# Antibody Fv variants against Klosneuvirinae riboflavin kinase

Target, riboflavin kinase from Klosneuvirinae (residues unprefixed): MEFPIRTSGVVIHGFGRGSKQLGFPTANLDIHIDNCDNGVFYGYANLPNEPKQKMVMSIGNNPHFENINKTYEVHILKNYDNDFYGEILTIEILGKIRDMKKFNSLDELIKAIEEDIEYAINKLNIKI

Starting Fv (heavy chain H:, light chain L:, each numbered sequentially): VH: EVQLQESGPSLVKPSQTLSLTCSVTGDSVDDYFWSWIRKFPGNKLEYMGYIYLGIRTRYHPSLKSRISITRDTSKNQYYLQLNSVTTEDTATYYCARDLSGYWGQGTSVTVSS VL: DIVLTQSPATLSVTPGDSVSLSCRASQSVDDRLHWYQQKSHESPRLLIKYANELESGIPSRFSGSGSGTDFTLSINSVETEDFGMYFCQQRHGGSSTFGGGTKLEIK

The predicted pose of the binder on its target:
Amino acid sequence: MEFPIRTSGVVIHGFGRGSKQLGFPTANLDIHIDNCDNGVFYGYANLPNEPKQKMVMSIGNNPHFENINKTYEVHILKNYDNDFYGEILTIEILGKIRDMKKFNSLDELIKAIEEDIEYAINKLNIKI
Amino acid sequence: EVQLQESGPSLVKPSQTLSLTCSVTGDSVDDYFWSWIRKFPGNKLEYMGYIYLGIRTRYHPSLKSRISITRDTSKNQYYLQLNSVTTEDTATYYCARDLSGYWGQGTSVTVSS
Amino acid sequence: DIVLTQSPATLSVTPGDSVSLSCRASQSVDDRLHWYQQKSHESPRLLIKYANELESGIPSRFSGSGSGTDFTLSINSVETEDFGMYFCQQRHGGSSTFGGGTKLEIK
Repeated sequence: MEFPIRTSGVVIHGFGRGSKQLGFPTANLDIHIDNCDNGVFYGYANLPNEPKQKMVMSIGNNPHFENINKTYEVHILKNYDNDFYGEILTIEILGKIRDMKKFNSLDELIKAIEEDIEYAINKLNIKI
Repeated sequence: EVQLQESGPSLVKPSQTLSLTCSVTGDSVDDYFWSWIRKFPGNKLEYMGYIYLGIRTRYHPSLKSRISITRDTSKNQYYLQLNSVTTEDTATYYCARDLSGYWGQGTSVTVSS
Repeated sequence: DIVLTQSPATLSVTPGDSVSLSCRASQSVDDRLHWYQQKSHESPRLLIKYANELESGIPSRFSGSGSGTDFTLSINSVETEDFGMYFCQQRHGGSSTFGGGTKLEIK
């Protein structure tokens, strides 16, 4: 994969239990990215006419579709009061954090998400 | 520029509750991870816990029964509450935005009769 | 909890010397190992993140290396402003711990 990757898509309902129940709300995007790896990525996201925000994105296989269909889940590092299903979200993917992992417990999943967020914060917080 | 400033009492009696405030400018306490760290006499650092997006807290296991971290969005502040203190809680307390290099200056707290 | 052991506890050097400070983790922390400097009466200052990434504004005489369990902070040609305490921190597997520190002092 070559970075940056810039695209926009409609925020849709997800295909399973999201990180929202765990305190990490995510937006599922109706997009396609050619020649992309599965994994966890960092970058920016923004709603229309709003400033960019830091984000963490997971790209995984959709168990309900053939091998060309992937899920694209974005966690924006900002607290939003309302869901934004149907809105257009613009994303800029800047790098990969890790490969997808299987977790043996909820606590392991939460710890991994916290590490991904920390990584994204530190990769995106460059000062001259 | 993100800046953090601790405030609160410098002296607390044993068995009382220690309450500290971190005032934040340049970023929102509702974003990212906001933590409390303390340094004991003898230069030992202890990570006490954090609050993330106002939703999730994680505390050091030894403090779990007596620590609380909360925030106030309108004041852009977050708080440490440590119940039932003993002289072993005497330390310099720092607030920080995790791993971003932004730390408060620290506030010295003595627990003494 | 993941224990970080820093050595030596104290390192006495003359300005201009090059030094290496060690941090050993009780289990793998991958590259989630960070280095701080703390001078008397100051807050910790982040030097190196993710084992080897120099923080913006930190002089290039500082560098970090290692992964897994063994990590090194190197200072090439120590300057007088470099004396103070050095701590490693890990943030892996939902925990965060600090090492006991290395004091860098003038000989």

All structures and binding outcomes described here were computed rather than measured.

## H:Phe33 to Lys and L:Tyr50 to Lys

H:Phe33 (CDR-H1) rested against Ile117, while L:Tyr50 (CDR-L2) lay against Tyr119 and Asn122 and hydrogen-bonded to the backbone of Glu118 and Tyr119. The double lysine candidate was flagged as probably far looser than the running best, then the starting design. It could not be placed reliably on the target. Exchanging two rings for flexible charges may have removed essential packing.

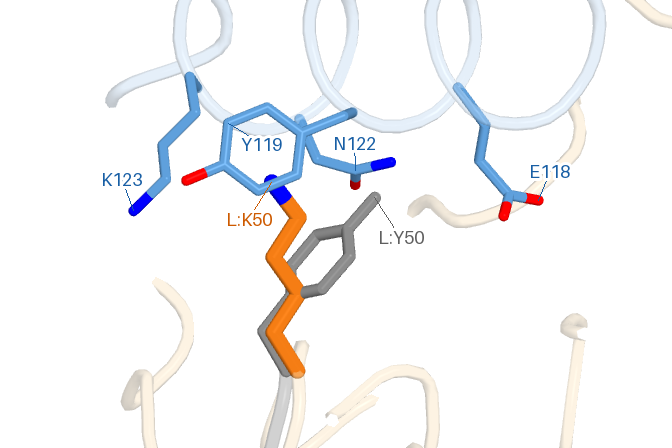
L:Tyr50 to Lys, overlaid on the earlier pose near Glu118, Tyr119, Asn122 and Lys123, with the old side chain gray, the new one orange and target residues blue. The close-ups each come from a single predicted structure, whose polar contacts are dashed; only those that persist from model to model count as bonds in the text.

## H:Phe33 to Met and L:Tyr50 to Asn

Once the same two rings were replaced by uncharged residues, binding was expected to decrease relative to the running best. The methionine only grazed Ile117, Glu118 and Ile121, and the asparagine only grazed Tyr119, Asn122 and Lys123. Thinner packing was a plausible cause, though neither replacement could be blamed alone.

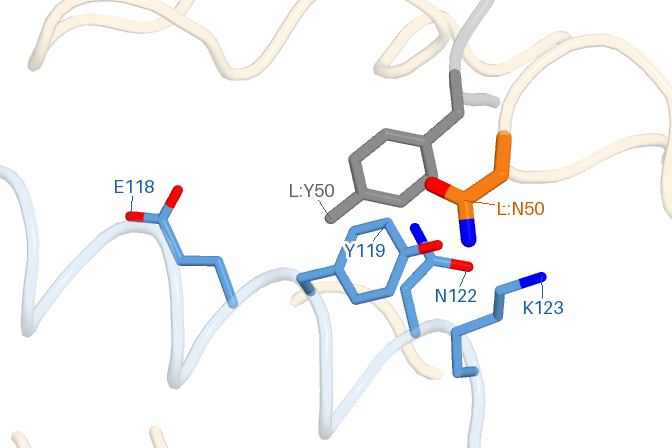
L:Tyr50 to Asn near Glu118, Tyr119, Asn122 and Lys123.

## H:Arg56 to Met

H:Arg56 (CDR-H2) hydrogen-bonded to the Leu22 backbone and touched Phe24 and Ile110. With the running best as reference, methionine was predicted to be equivalent and was not retained. It lay against the loop residues Gly23 and Phe24, suggesting that nonpolar contact could substitute for the hydrogen bond.

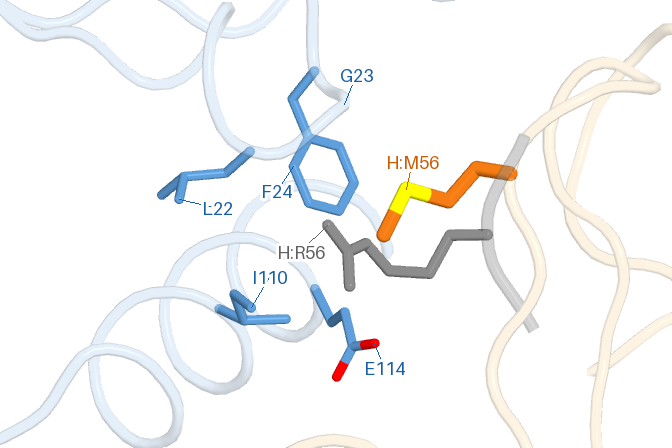
H:Arg56 to Met near Leu22, Gly23, Phe24, Ile110 and Glu114.

## H:Phe33 to Met and H:Arg58 to Asp

H:Phe33 contacted Ile117, and H:Arg58 (CDR-H2) formed salt bridges with Asp107 and Glu114. This candidate was flagged as probably looser than the running best. The methionine met Glu118 instead, and the aspartate sat close to Glu114. Trading attraction for repulsion likely contributed, although the ring was lost at the same time.

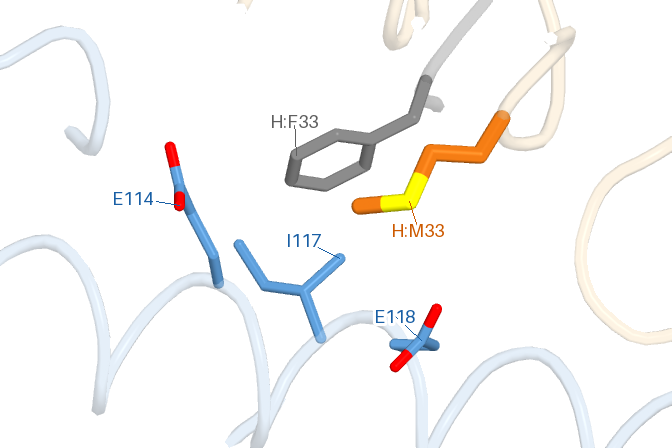
H:Phe33 to Met near Glu114, Ile117 and Glu118.

## H:Leu53 to Glu

H:Leu53 (CDR-H2) leaned on Lys78 and Asn79. Once glutamate was introduced, binding was expected to stay level with the running best, which was kept. The glutamate found no lasting partner and the Fv shifted. H:Phe33 lost Ile117 while H:Tyr52 gained Ile121, so new contacts may have offset the losses.

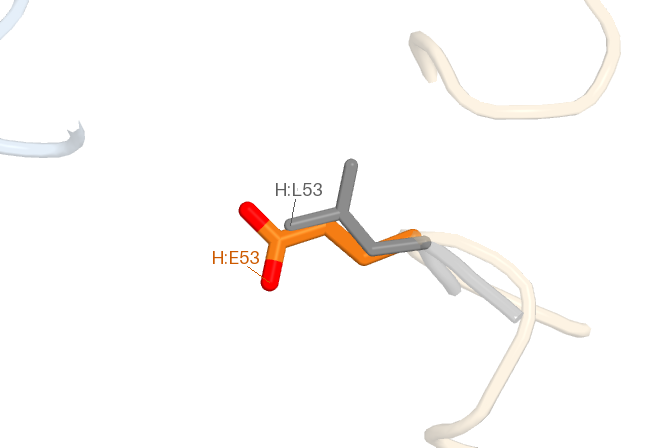
H:Leu53 to Glu, with the old binder overlaid on the new pose and no target residue near enough to draw.

## H:Ile55 to Arg

H:Ile55 (CDR-H2) only brushed Gly23. Against the running best, the arginine candidate was predicted to be better, and it became the new running best. H:Arg55 hydrogen-bonded to the loop residue Asn79, and L:Arg32 gained contact with Tyr119, although H:Tyr52 lost a hydrogen bond to His75. The long polar side chain probably helped by reaching a partner unavailable to isoleucine.

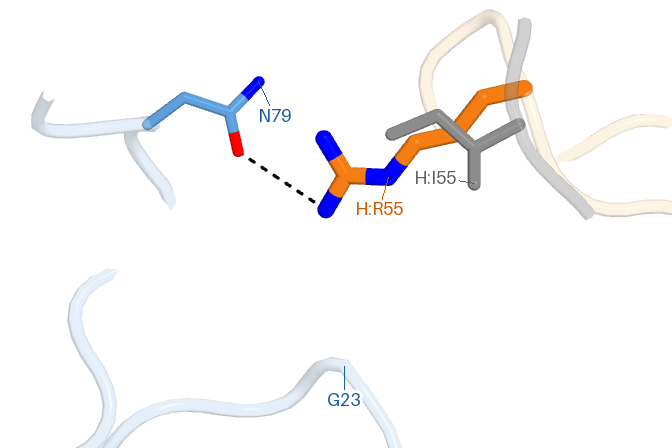
H:Ile55 to Arg near Gly23 and Asn79, with the old binder overlaid on the new pose.

## L:Arg32 to Phe

L:Arg32 (CDR-L1) formed a salt bridge with Glu115 and touched Tyr119. The phenylalanine candidate was flagged as probably looser than the running best. The ring rested against Glu115 but could not pair with its charge, which suggested that filling this space was not enough.

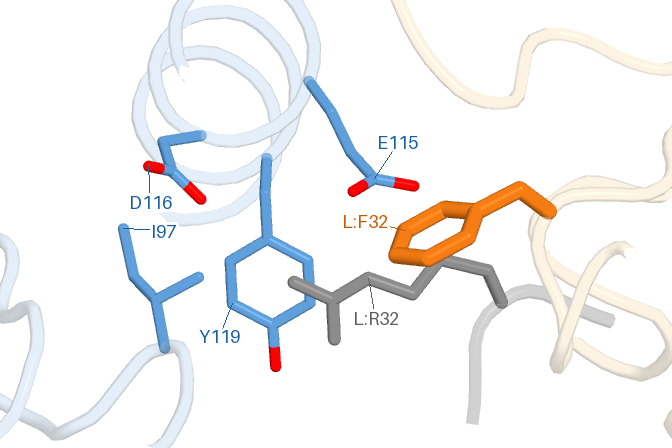
L:Arg32 to Phe near Ile97, Glu115, Asp116 and Tyr119.

## H:Arg56 to Pro and L:Tyr50 to Glu

In the running best, H:Arg56 engaged the Leu22 backbone, Phe24 and, through a salt bridge, Glu114, while L:Tyr50 lay against Tyr119 and Asn122. Once both were replaced, binding was expected to decrease greatly. The pose moved, the proline made no persistent contact, and L:Arg32 lost its salt bridge to Glu115. The glutamate hydrogen-bonded to Asn122. Lost ring packing, added negative charge near an acidic helix and a proline-constrained loop could each have contributed.

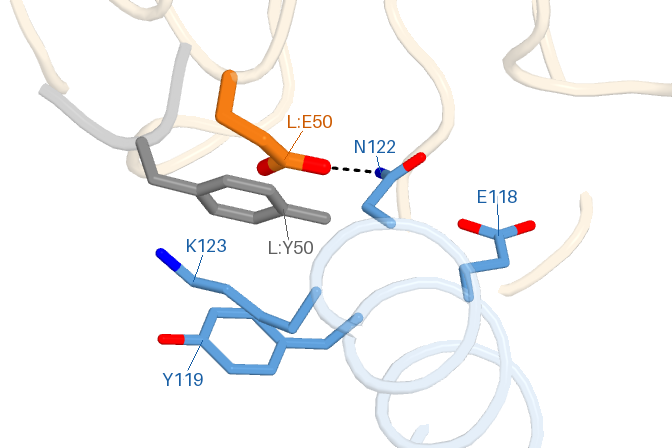
L:Tyr50 to Glu near Glu118, Tyr119, Asn122 and Lys123.

## L:Tyr50 to Phe

This replacement removed only the hydroxyl from the ring touching Tyr119 and Asn122. With the running best as reference, the candidate was predicted to be worse. Phenylalanine kept both contacts, so these did not explain the result. The hydroxyl may have suited the polar surroundings, although it had no evident hydrogen bond in the running best.

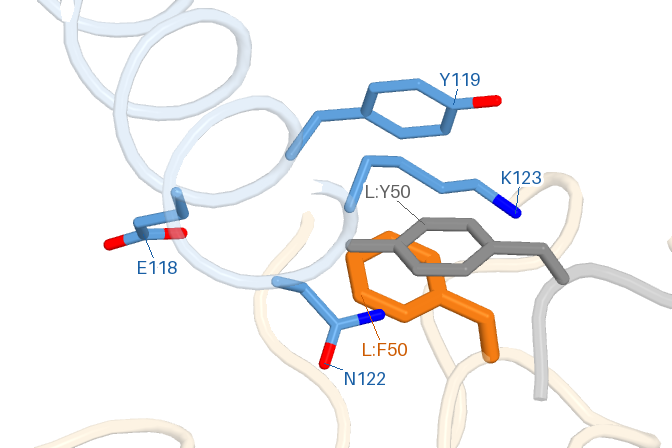
L:Tyr50 to Phe near Glu118, Tyr119, Asn122 and Lys123.

## H:Tyr52 to Lys

H:Tyr52 (CDR-H2) rested against Glu114. The lysine candidate was flagged as probably looser than the running best. Despite its complementary charge, lysine scarcely reached Glu114. H:Phe33 also lost Ile117, and hydrogen bonds from H:Tyr50 to Glu114 and from H:Arg56 to Leu22 disappeared. The position seemed to need nonpolar bulk that supported its neighbors.

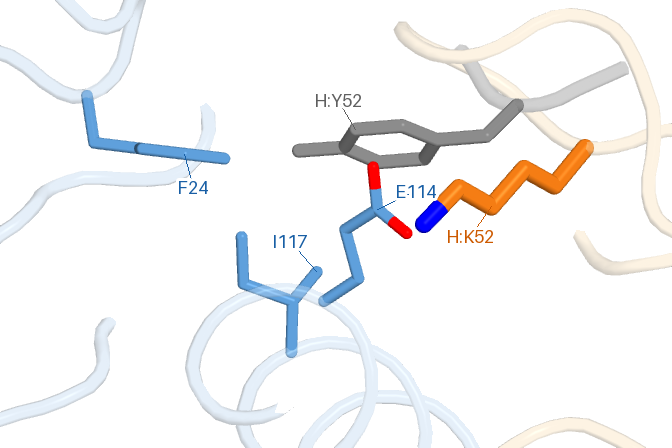
H:Tyr52 to Lys near Phe24, Glu114 and Ile117.

## H:Arg56 to Tyr and H:Asp98 to Val

H:Arg56 engaged Leu22, Phe24 and Glu114, and H:Asp98 (CDR-H3) pressed against the like-charged Glu118. Once both were replaced, binding was expected to stay level with the running best, which was kept. In a shifted pose, the tyrosine met Gly23 and the valine met Glu118. Relief of repulsion may have balanced the lost arginine contacts, or both changes may have mattered little.

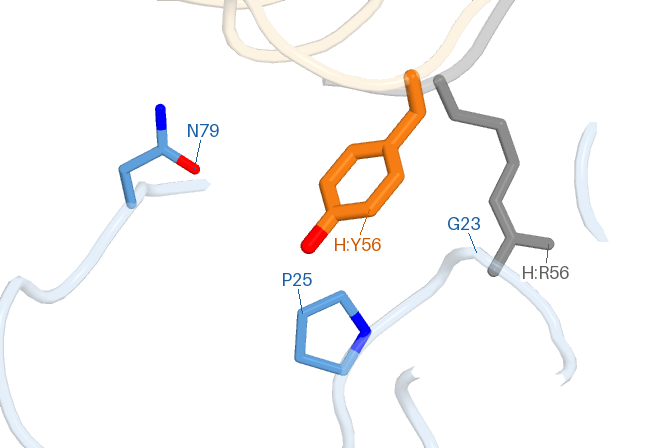
H:Arg56 to Tyr near Gly23, Pro25 and Asn79, with the old binder overlaid on the new pose.

## L:Gly93 to Ser

L:Gly93 (CDR-L3) hydrogen-bonded to Glu115 through its backbone. Against the running best, serine was predicted to be equivalent and was not carried forward. The bond persisted and no contact was added, so the small side chain appeared merely tolerated.

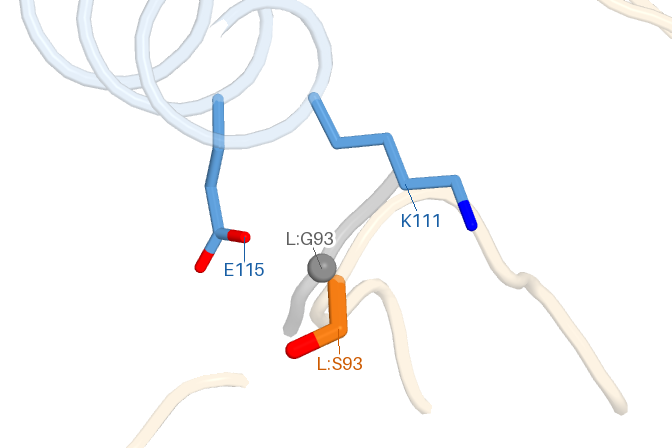
L:Gly93 to Ser near Lys111 and Glu115.

## H:Leu99 to Val and L:His92 to Ser

H:Leu99 (CDR-H3) lay against Glu118, and L:His92 (CDR-L3) hydrogen-bonded to Glu115. The candidate was flagged as probably looser than the running best. The valine only skimmed Glu118 and Asn122, and the serine only skimmed Glu115. Both side chains may have been too short, but their effects were not separated.

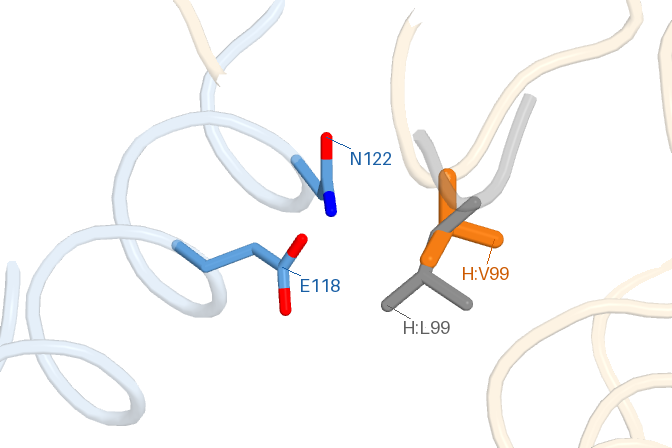
H:Leu99 to Val near Glu118 and Asn122.

## H:Tyr52 to Leu and L:Gly93 to Leu

H:Tyr52 touched Glu114, and L:Gly93 offered Glu115 a backbone hydrogen bond. Once both became leucine, binding was expected to increase, and this candidate became the running best. H:Leu52 contacted both Glu114 and Ile117, while L:Leu93 kept the backbone bond and settled against Ala112 and Glu115. Nearby, H:Leu53 gained contact with Leu77 and a backbone hydrogen bond to Asn79. Broader nonpolar packing along the helix was a likely reason, though neither leucine was examined alone.

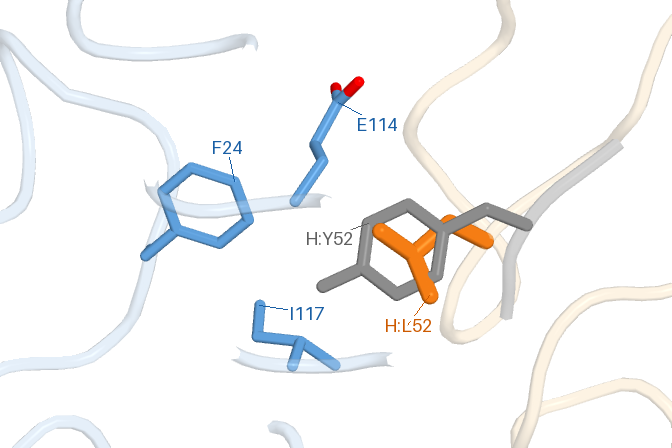
H:Tyr52 to Leu near Phe24, Glu114 and Ile117.

## H:Phe33 to Leu

H:Phe33 now spanned Ile117, Glu118 and Ile121. With the running best as reference, leucine was predicted to be worse. It kept Glu118 but lost both isoleucines. Consistent with the earlier lysine and methionine candidates, this hydrophobic patch seemed to need the breadth of a ring.

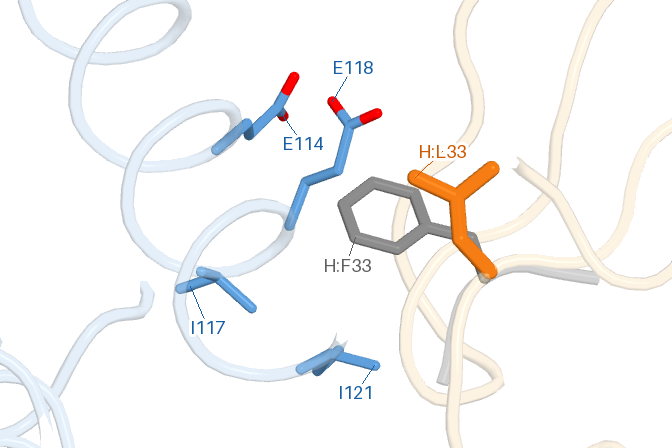
H:Phe33 to Leu near Glu114, Ile117, Glu118 and Ile121.

## H:Arg58 to Phe

H:Arg58 bridged Asp107 and Glu114 while lying against the like-charged Lys111. The phenylalanine candidate was flagged as probably looser than the running best. The ring held no stable contact with the target. The two salt bridges apparently outweighed any repulsion from Lys111, in keeping with the earlier aspartate candidate.

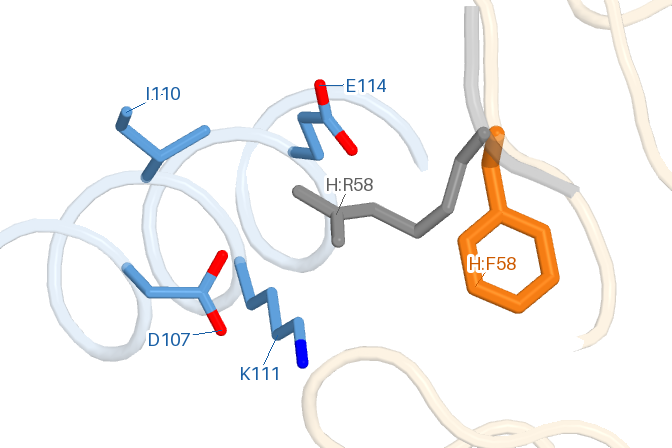
H:Arg58 to Phe near Asp107, Ile110, Lys111 and Glu114.

## H:Leu53 to Val

H:Leu53 touched Leu77, and its backbone hydrogen-bonded to Asn79. Once valine was introduced, binding was expected to decrease relative to the running best. The shorter residue lost its hold on the target, H:Arg55 lost its bond to Asn79, and H:Leu52 lost Ile117. Since glutamate had been tolerated earlier, this position may have become important only after the neighboring replacements.

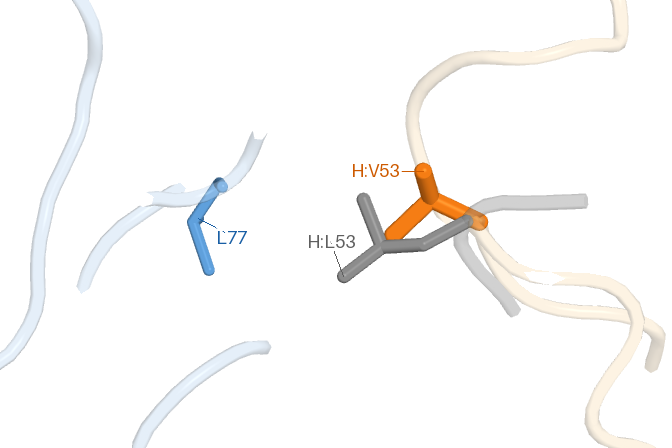
H:Leu53 to Val near Leu77.

## Final design

The best design overall carried H:Ile55 to Arg, H:Tyr52 to Leu and L:Gly93 to Leu. It was predicted to bind far better than the starting Fv, with a confidently modelled interface.

Final sequence: VH: EVQLQESGPSLVKPSQTLSLTCSVTGDSVDDYFWSWIRKFPGNKLEYMGYILLGRRTRYHPSLKSRISITRDTSKNQYYLQLNSVTTEDTATYYCARDLSGYWGQGTSVTVSS VL: DIVLTQSPATLSVTPGDSVSLSCRASQSVDDRLHWYQQKSHESPRLLIKYANELESGIPSRFSGSGSGTDFTLSINSVETEDFGMYFCQQRHLGSSTFGGGTKLEIK

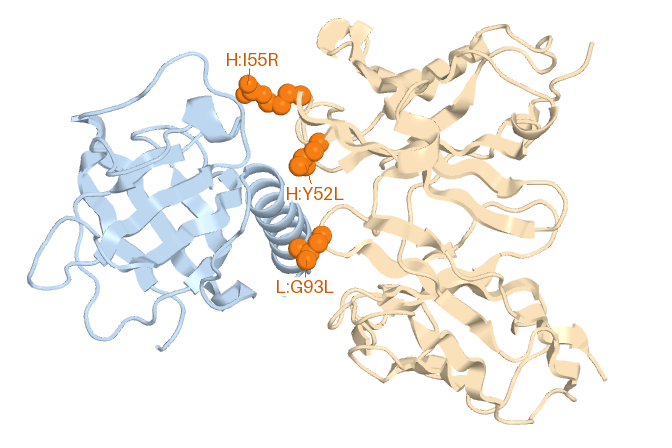
The whole final complex, with the target pale blue, the binder pale orange and side chains differing from the start as orange spheres.

## What the predictions favored

The interface centered on the target's helical surface from Asp107 to Asn122. For its acidic residues, the predictions favored arginine at H:58 (Asp107 and Glu114) and L:32 (Glu115). L:Arg91 also paired with Glu118 but was never varied. For its nonpolar parts, they favored phenylalanine at H:33 over Ile117 and Ile121, tyrosine at L:50 against Tyr119 and Asn122, and, as a pair, leucines at H:52 and L:93. At the neighboring loop, they favored arginine at H:55 for Asn79 and, in the final context, leucine at H:53 for Leu77. H:56 was more permissive and accepted methionine.

The predictions disfavored replacing H:Phe33 or L:Tyr50, even conservatively, and removing the positive charge at H:58 or L:32. They also disfavored shortening H:Leu53 to valine, or H:Leu99 and L:His92 together. Lysine at H:52 fared poorly despite the nearby Glu114, suggesting that positive charge helped only where it could reach a partner without disturbing the packing.